Engineer: What is the target, and where does the binder sit?

Analyst: It is a PadR family transcriptional regulator from Microtetraspora, possibly just one domain of it. The binder, a nanobody, covers a mostly helical site running from the target's Ala76 to its Arg94.

Engineer: Positions are numbered sequentially along each chain, without an antibody scheme.

Target: MWEPKNLLSPCLLLLLGERPDHGYELVRRLRPLGIVDGDTSTVYRTLRSLERHGCLCSDWAPSGTGPARRVYRITAKGQAELLSWLGTLEETRRRLDYYMRRLAPLIENRRSHPDGV

Starting nanobody: QVQLVESGGGLVQAGGSLRLSCAASGRTFSIKVMGWFRQAPGKEREIVGAIVVKIDKSYYADSVRGRVTISRDYAQNTVYLQMNSLKPEDTAVYYCAAVTPSNSDDDDIPDTTVYWGQGTQVTVSS

Backbone model:
């Protein structure tokens, strides 16, 4: 359990917690987070699921130069869910930090005999 | 089953301070996060701040950062929201929330349950 399952949902809640946005911009905003399942069709499916469960809501907004776009925003239920993920992620980070601190000596012990010494 | 009761709301002058309390009862050992939300007239409910119980760490919305503090009474299951330098835009109903694990088998449903208190009114006059 070193990586939480389905990181896409909490990442979308995070991005929408920062500001409301439409789906194609969310796909772009996900790229720096390195989400494996962040392709366009999966993102839109996940957005619809989060809305169906009451974690998001959406409305059509004018785009200025093209067809109206569906803009998503986080609900209070979605914010509560994001807070639960915050707790989970902090615990995982602390476990990973502990693991990494213990891993480093094992690697150095395997290199205890550098060539030329 | 978690029950939450807020108290401490009231009328206060701009620049003043107010301390809200949230008493939790029931299966309180399962609470992962306790938070404070607010809803101003004609607006949606928004987060004010939260505490992650297991690590005792607090997080705050930008709109209130530096003006509010969340603390816990470790002897009781009570969480406080200390609000300072209050502004008229802080006028809202303030809700306590508790986030607990869910026992749902459905992967499409969030794996937490959120309990809300009844709310306490805070009014900040100019």

Analyst: All structures here are computed, so every binding effect is a prediction, not a measurement.

Engineer: Does the nanobody variant Tyr59Trp + Asp108Ser outperform the start at binding?

Analyst: No, they are predicted to perform alike. In CDR2, Trp59 still rests against the target's Leu86 but lacks tyrosine's hydrogen bond to Glu90. In CDR3, position 108 trades a glancing contact with the target's Ser49 for a backbone hydrogen bond to Ser9. Loss and gain may cancel. The start remains the baseline, the design to beat.

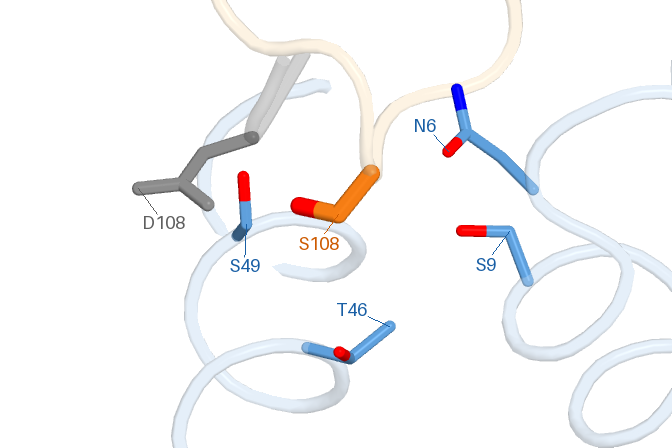
Asp108Ser near target Asn6, Ser9, Thr46 and Ser49, with the old binder overlaid on the new pose, the old side chain gray, the new one orange and target residues blue. Throughout, dashed lines are the polar contacts of just the one model drawn; only those that persist from model to model count as bonds in the text.

Engineer: After Lys32Asn + Val33Lys, does the binder attach better?

Analyst: No, it is predicted to attach less well, so the baseline stays. In CDR1, Lys32 hydrogen-bonds to the target's Ser84 and Thr88, while Val33 lies against Leu83. The variant has no reliable placement, so I can only infer that asparagine is too short, or that a charge suits Leu83 poorly.

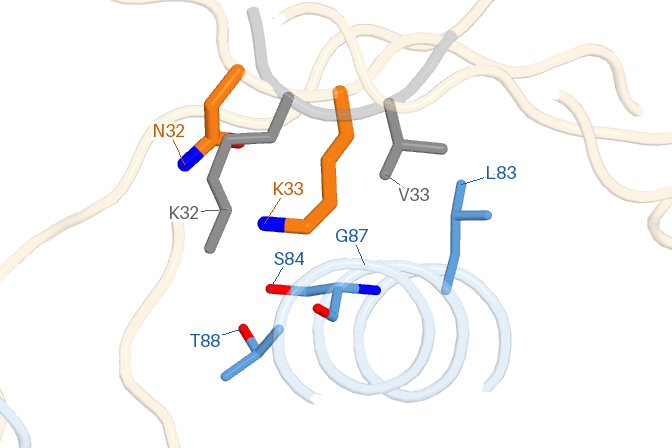
Lys32Asn + Val33Lys, with target Leu83, Ser84, Gly87 and Thr88.

Engineer: Would Thr112Ile leave binding unaffected?

Analyst: No, predicted binding rises, and this becomes the baseline. Thr112 in CDR3 hydrogen-bonds to the target's Glu81 and touches Ser84. Isoleucine gives up that bond and settles against Ala80 and Glu81, while the binder's Pro110 gains contact with Trp85. Nonpolar contact seems worth more here than the hydrogen bond.

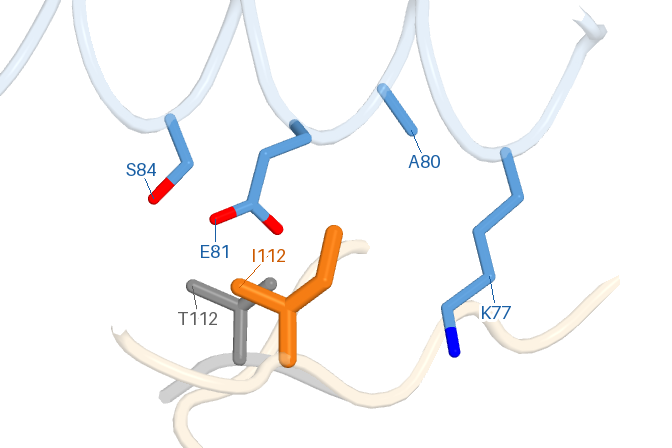
Thr112Ile, with target Lys77, Ala80, Glu81 and Ser84.

Engineer: Does Ala50Leu + Asp106Gly + Ile112Leu outperform the baseline?

Analyst: No, it is predicted to underperform badly, and we keep the baseline. Ala50 in CDR2 only grazes the target's Leu83, and Asp106 in CDR3 brushes Ser49 and His53. Leucine might crowd position 50 or fit Ala80 and Glu81 worse than Ile112 does, but without a dependable pose the cause stays open.

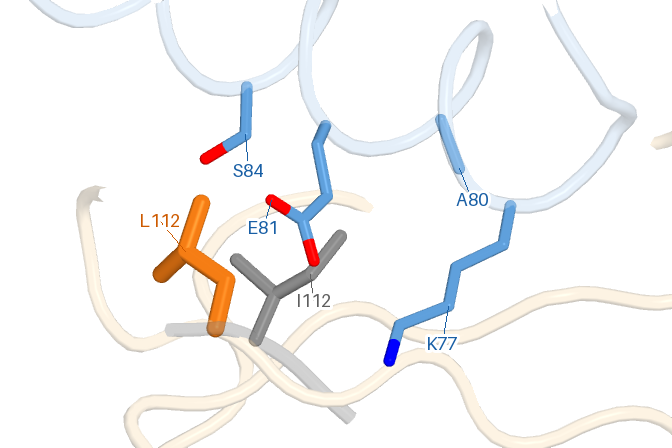
Ile112Leu, with target Lys77, Ala80, Glu81 and Ser84.

Engineer: With Ile55Glu + Tyr59Arg, does it attach better?

Analyst: No, modelled attachment is weaker, so neither replacement stays. Ile55 in CDR2 lies against the target's Glu90 and Arg94. Glutamate loses Arg94 and puts a negative charge beside Glu90, which is probably unfavorable. Arg59 still reaches Leu86, though it may contribute to the drop too.

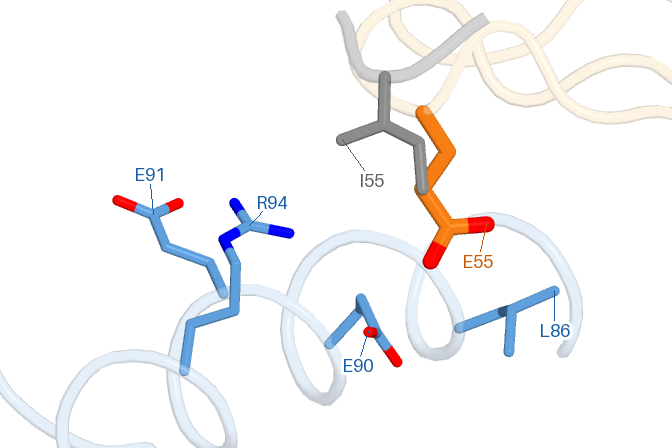
Ile55Glu, with target Leu86, Glu90, Glu91 and Arg94.

Engineer: Would Val33Leu + Asp106Gly leave binding unaffected?

Analyst: Yes, essentially unaffected in the prediction, and the baseline holds. Leu33 keeps valine's nonpolar contact with the target's Leu83, while Gly106 loses only faint contacts. That makes Asp106Gly a less likely cause of the earlier large drop.

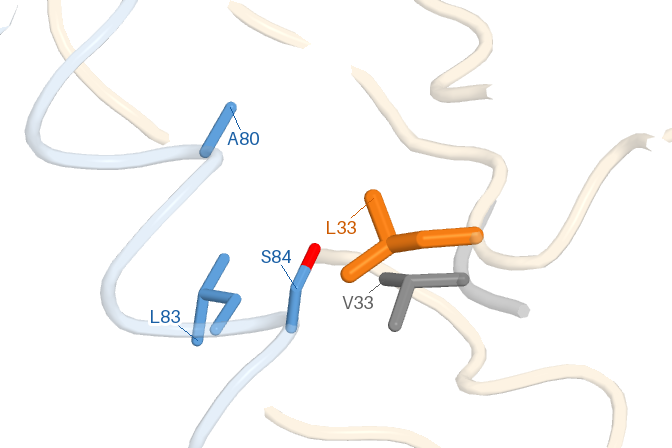
Val33Leu, with target Ala80, Leu83 and Ser84.

Engineer: Does Lys54Glu + Ile112Phe outperform the baseline?

Analyst: No, their computed binding is alike, so nothing carries forward. Position 54 in CDR2 moves its contact from the target's Glu91 to Gly87. The larger Phe112 leaves Ala80 and spreads across Glu81, Ser84 and Trp85, while the binder's framework Ile47 loses Gln79 and Leu83. A ring appears to fit, though the replacements could mask each other.

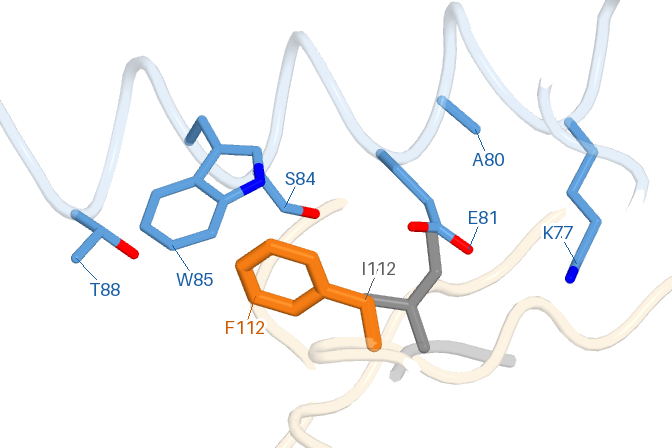
Ile112Phe, with target Lys77, Ala80, Glu81, Ser84, Trp85 and Thr88.

Engineer: Does Ile112Val make it attach better?

Analyst: No, it is expected to attach about as before, and Ile112 stays. The shorter valine keeps the target's Glu81 but loses Ala80. Since valine is shaped much like the original threonine, nonpolar character may matter more here than reach.

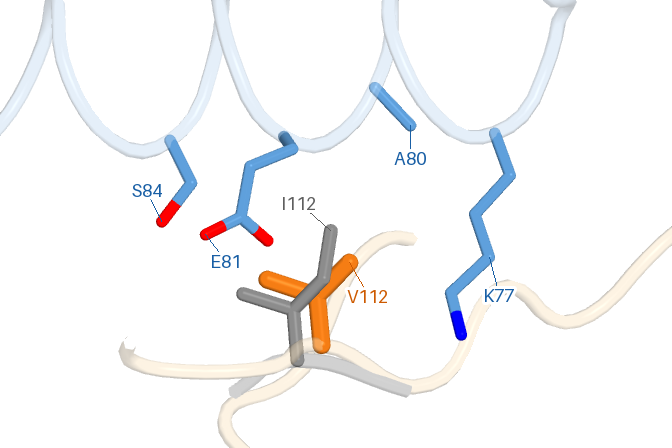
Ile112Val, with target Lys77, Ala80, Glu81 and Ser84.

Engineer: Would Tyr59Leu + Asp106Glu leave binding unaffected?

Analyst: Yes, predicted binding hardly moves, and neither does the baseline. Leu59 covers the target's Leu86 as tyrosine does, suggesting that the ring is dispensable. Glu106 makes no lasting contact, but aspartate makes little to begin with.

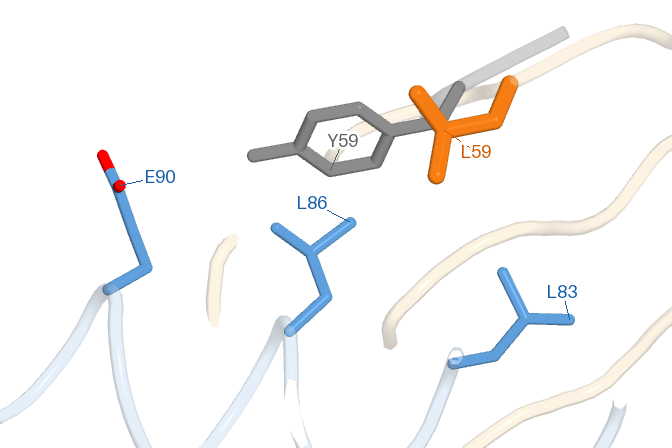
Tyr59Leu, with target Leu83, Leu86 and Glu90.

Engineer: Does Ile109Phe + Pro110Lys outperform the baseline?

Analyst: Yes, it is predicted to outperform, and both CDR3 replacements carry forward. Ile109 touches the target's Ser49, Leu50 and His53. Phenylalanine leaves Ser49, keeps the other two and adds Cys55 and Glu81. Lys110 lies against Trp85, as proline does. The ring may fill this patch better, though its effect can't be separated from lysine's.

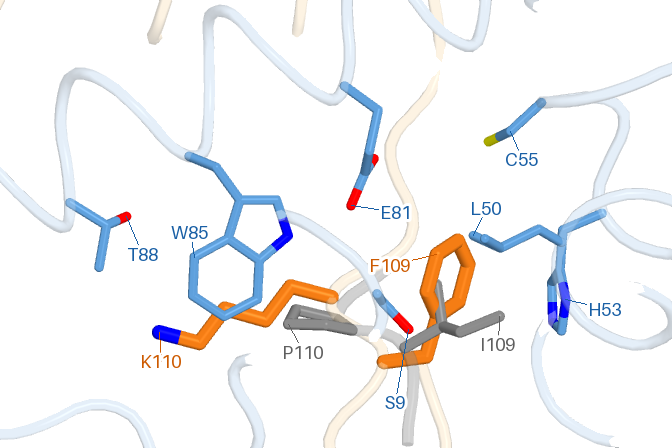
Ile109Phe + Pro110Lys, with target Ser9, Leu50, His53, Cys55, Glu81, Trp85 and Thr88.

Engineer: After Lys32Asn + Ile55Leu + Ser102Arg, does it attach better?

Analyst: No, it is predicted to attach far less well, so the baseline stands. Asn32 loses the hydrogen bond to the target's Ser84, and Leu55 keeps Glu90 but not Arg94. In CDR3, where Ser102 has no stable contact, arginine forms a salt bridge with Glu81 and meets Trp85. However, the pose shifts and the binder's Lys110 loses Trp85. The new bridge may come at the expense of the existing fit.

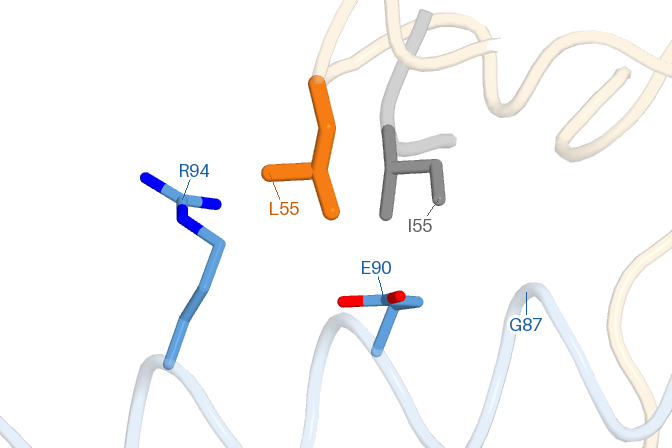
Ile55Leu, with target Gly87, Glu90 and Arg94.

Engineer: Would Asp111Arg leave binding unaffected?

Analyst: No, predicted binding drops sharply, and Asp111 stays. This CDR3 aspartate touches the target's His53 and forms a salt bridge with Lys77, despite sitting near the like-charged Glu81. Arginine finds no lasting partner. The binder's Phe109 also loses Cys55 and Glu81, and Lys110 loses Trp85, so aspartate probably helps position the loop.

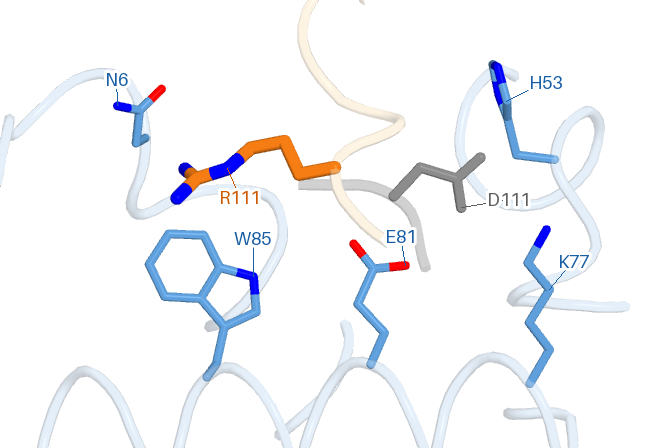
Asp111Arg, with target Asn6, His53, Lys77, Glu81 and Trp85.

Engineer: Does Ile55Thr + Tyr59Arg + Asp111Glu outperform the baseline?

Analyst: No, its modelled binding is much worse, and it is set aside. Thr55 loses the target's Arg94 and only skims Glu90, while Arg59 keeps Leu86. Glu111 retains His53 but loses the Lys77 salt bridge despite its negative charge. Length may therefore matter at 111, although any of these replacements could contribute.

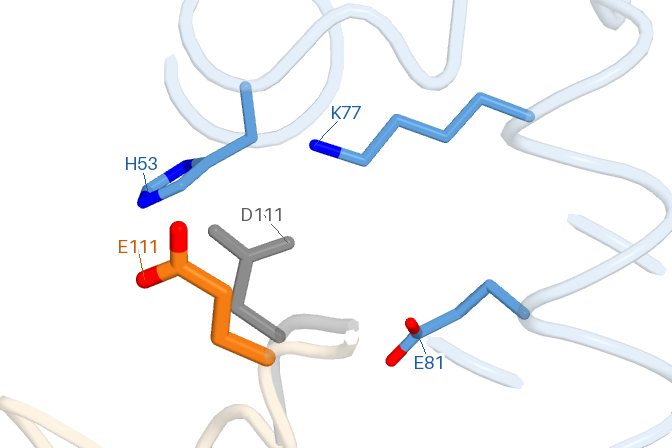
Asp111Glu, with target His53, Lys77 and Glu81.

Engineer: With Val52Ile + Ile55Leu + Val99Ile, does it attach better?

Analyst: Yes, it is predicted to attach better and becomes the baseline. In CDR2, Ile52 sits against the target's Gly87, which valine only grazes, and Leu55 adds Glu91 to Glu90 and Arg94. In CDR3, Ile99 turns a faint touch on Ala80 into firm contact with Ala80 and Leu83. These modest nonpolar changes probably close gaps together. Leu55 also appears in a much weaker variant, so its setting seems to matter.

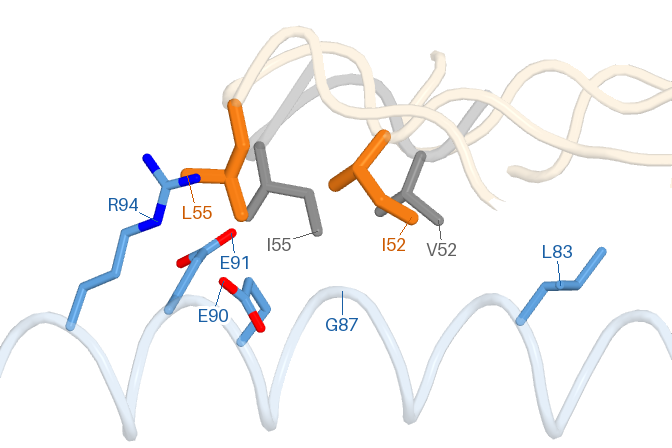
Val52Ile + Ile55Leu, with target Leu83, Gly87, Glu90, Glu91 and Arg94.

Engineer: Would Asp107Pro leave binding unaffected?

Analyst: Yes, the prediction is essentially unchanged, so the baseline stays. Asp107 in CDR3 merely brushes the target's Asn6, and proline makes no persistent contact, so there seems to be little to lose.

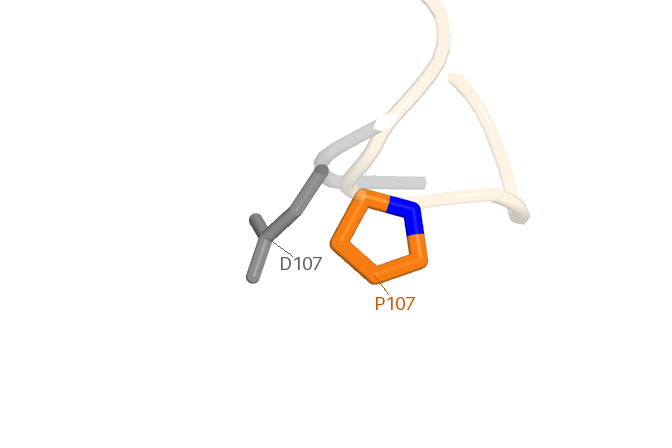
Asp107Pro, with no target residue close enough to be drawn.

Engineer: Which design is best overall?

Analyst: The one carrying Val52Ile + Ile55Leu + Val99Ile + Ile109Phe + Pro110Lys + Thr112Ile. It is predicted to bind far better than the start, with moderate confidence in the modelled interface.

Its sequence is: QVQLVESGGGLVQAGGSLRLSCAASGRTFSIKVMGWFRQAPGKEREIVGAIIVKLDKSYYADSVRGRVTISRDYAQNTVYLQMNSLKPEDTAVYYCAAITPSNSDDDDFKDITVYWGQGTQVTVSS

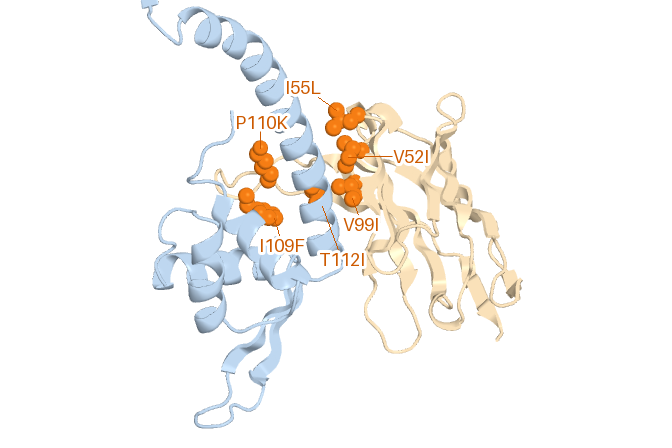
The whole final complex, with the target pale blue, the binder pale orange and side chains that differ from the start as orange spheres.

Engineer: What does this target want from a binder?

Analyst: The predictions favor nonpolar cover along the helix. The binder's Val33, Phe37, Ile47, Ala50 and Ile99 gather around the target's Leu83, with Ile52 on Gly87 and Leu55 against Glu90, Glu91 and Arg94. Position 112 suits isoleucine or valine beside Glu81, and Phe109, introduced with Lys110, covers Leu50, His53 and Cys55. At 59, tyrosine, tryptophan and leucine all appear acceptable against Leu86.

They also favor keeping specific polar partners, especially the binder's Asp111 with the target's Lys77, and probably Lys32 with Ser84 and Thr88. The binder's Lys54 and Lys57 pair with Glu91 and Glu90, although Lys54 looks replaceable, as do the peripheral aspartates at 106 to 108.

The clearest thing to avoid is arginine at 111. Asparagine at 32, lysine at 33, leucine at 50 or 112, glutamate or threonine at 55, arginine at 59 or 102, and glutamate at 111 also deserve caution, since they appear only in combinations predicted to bind worse.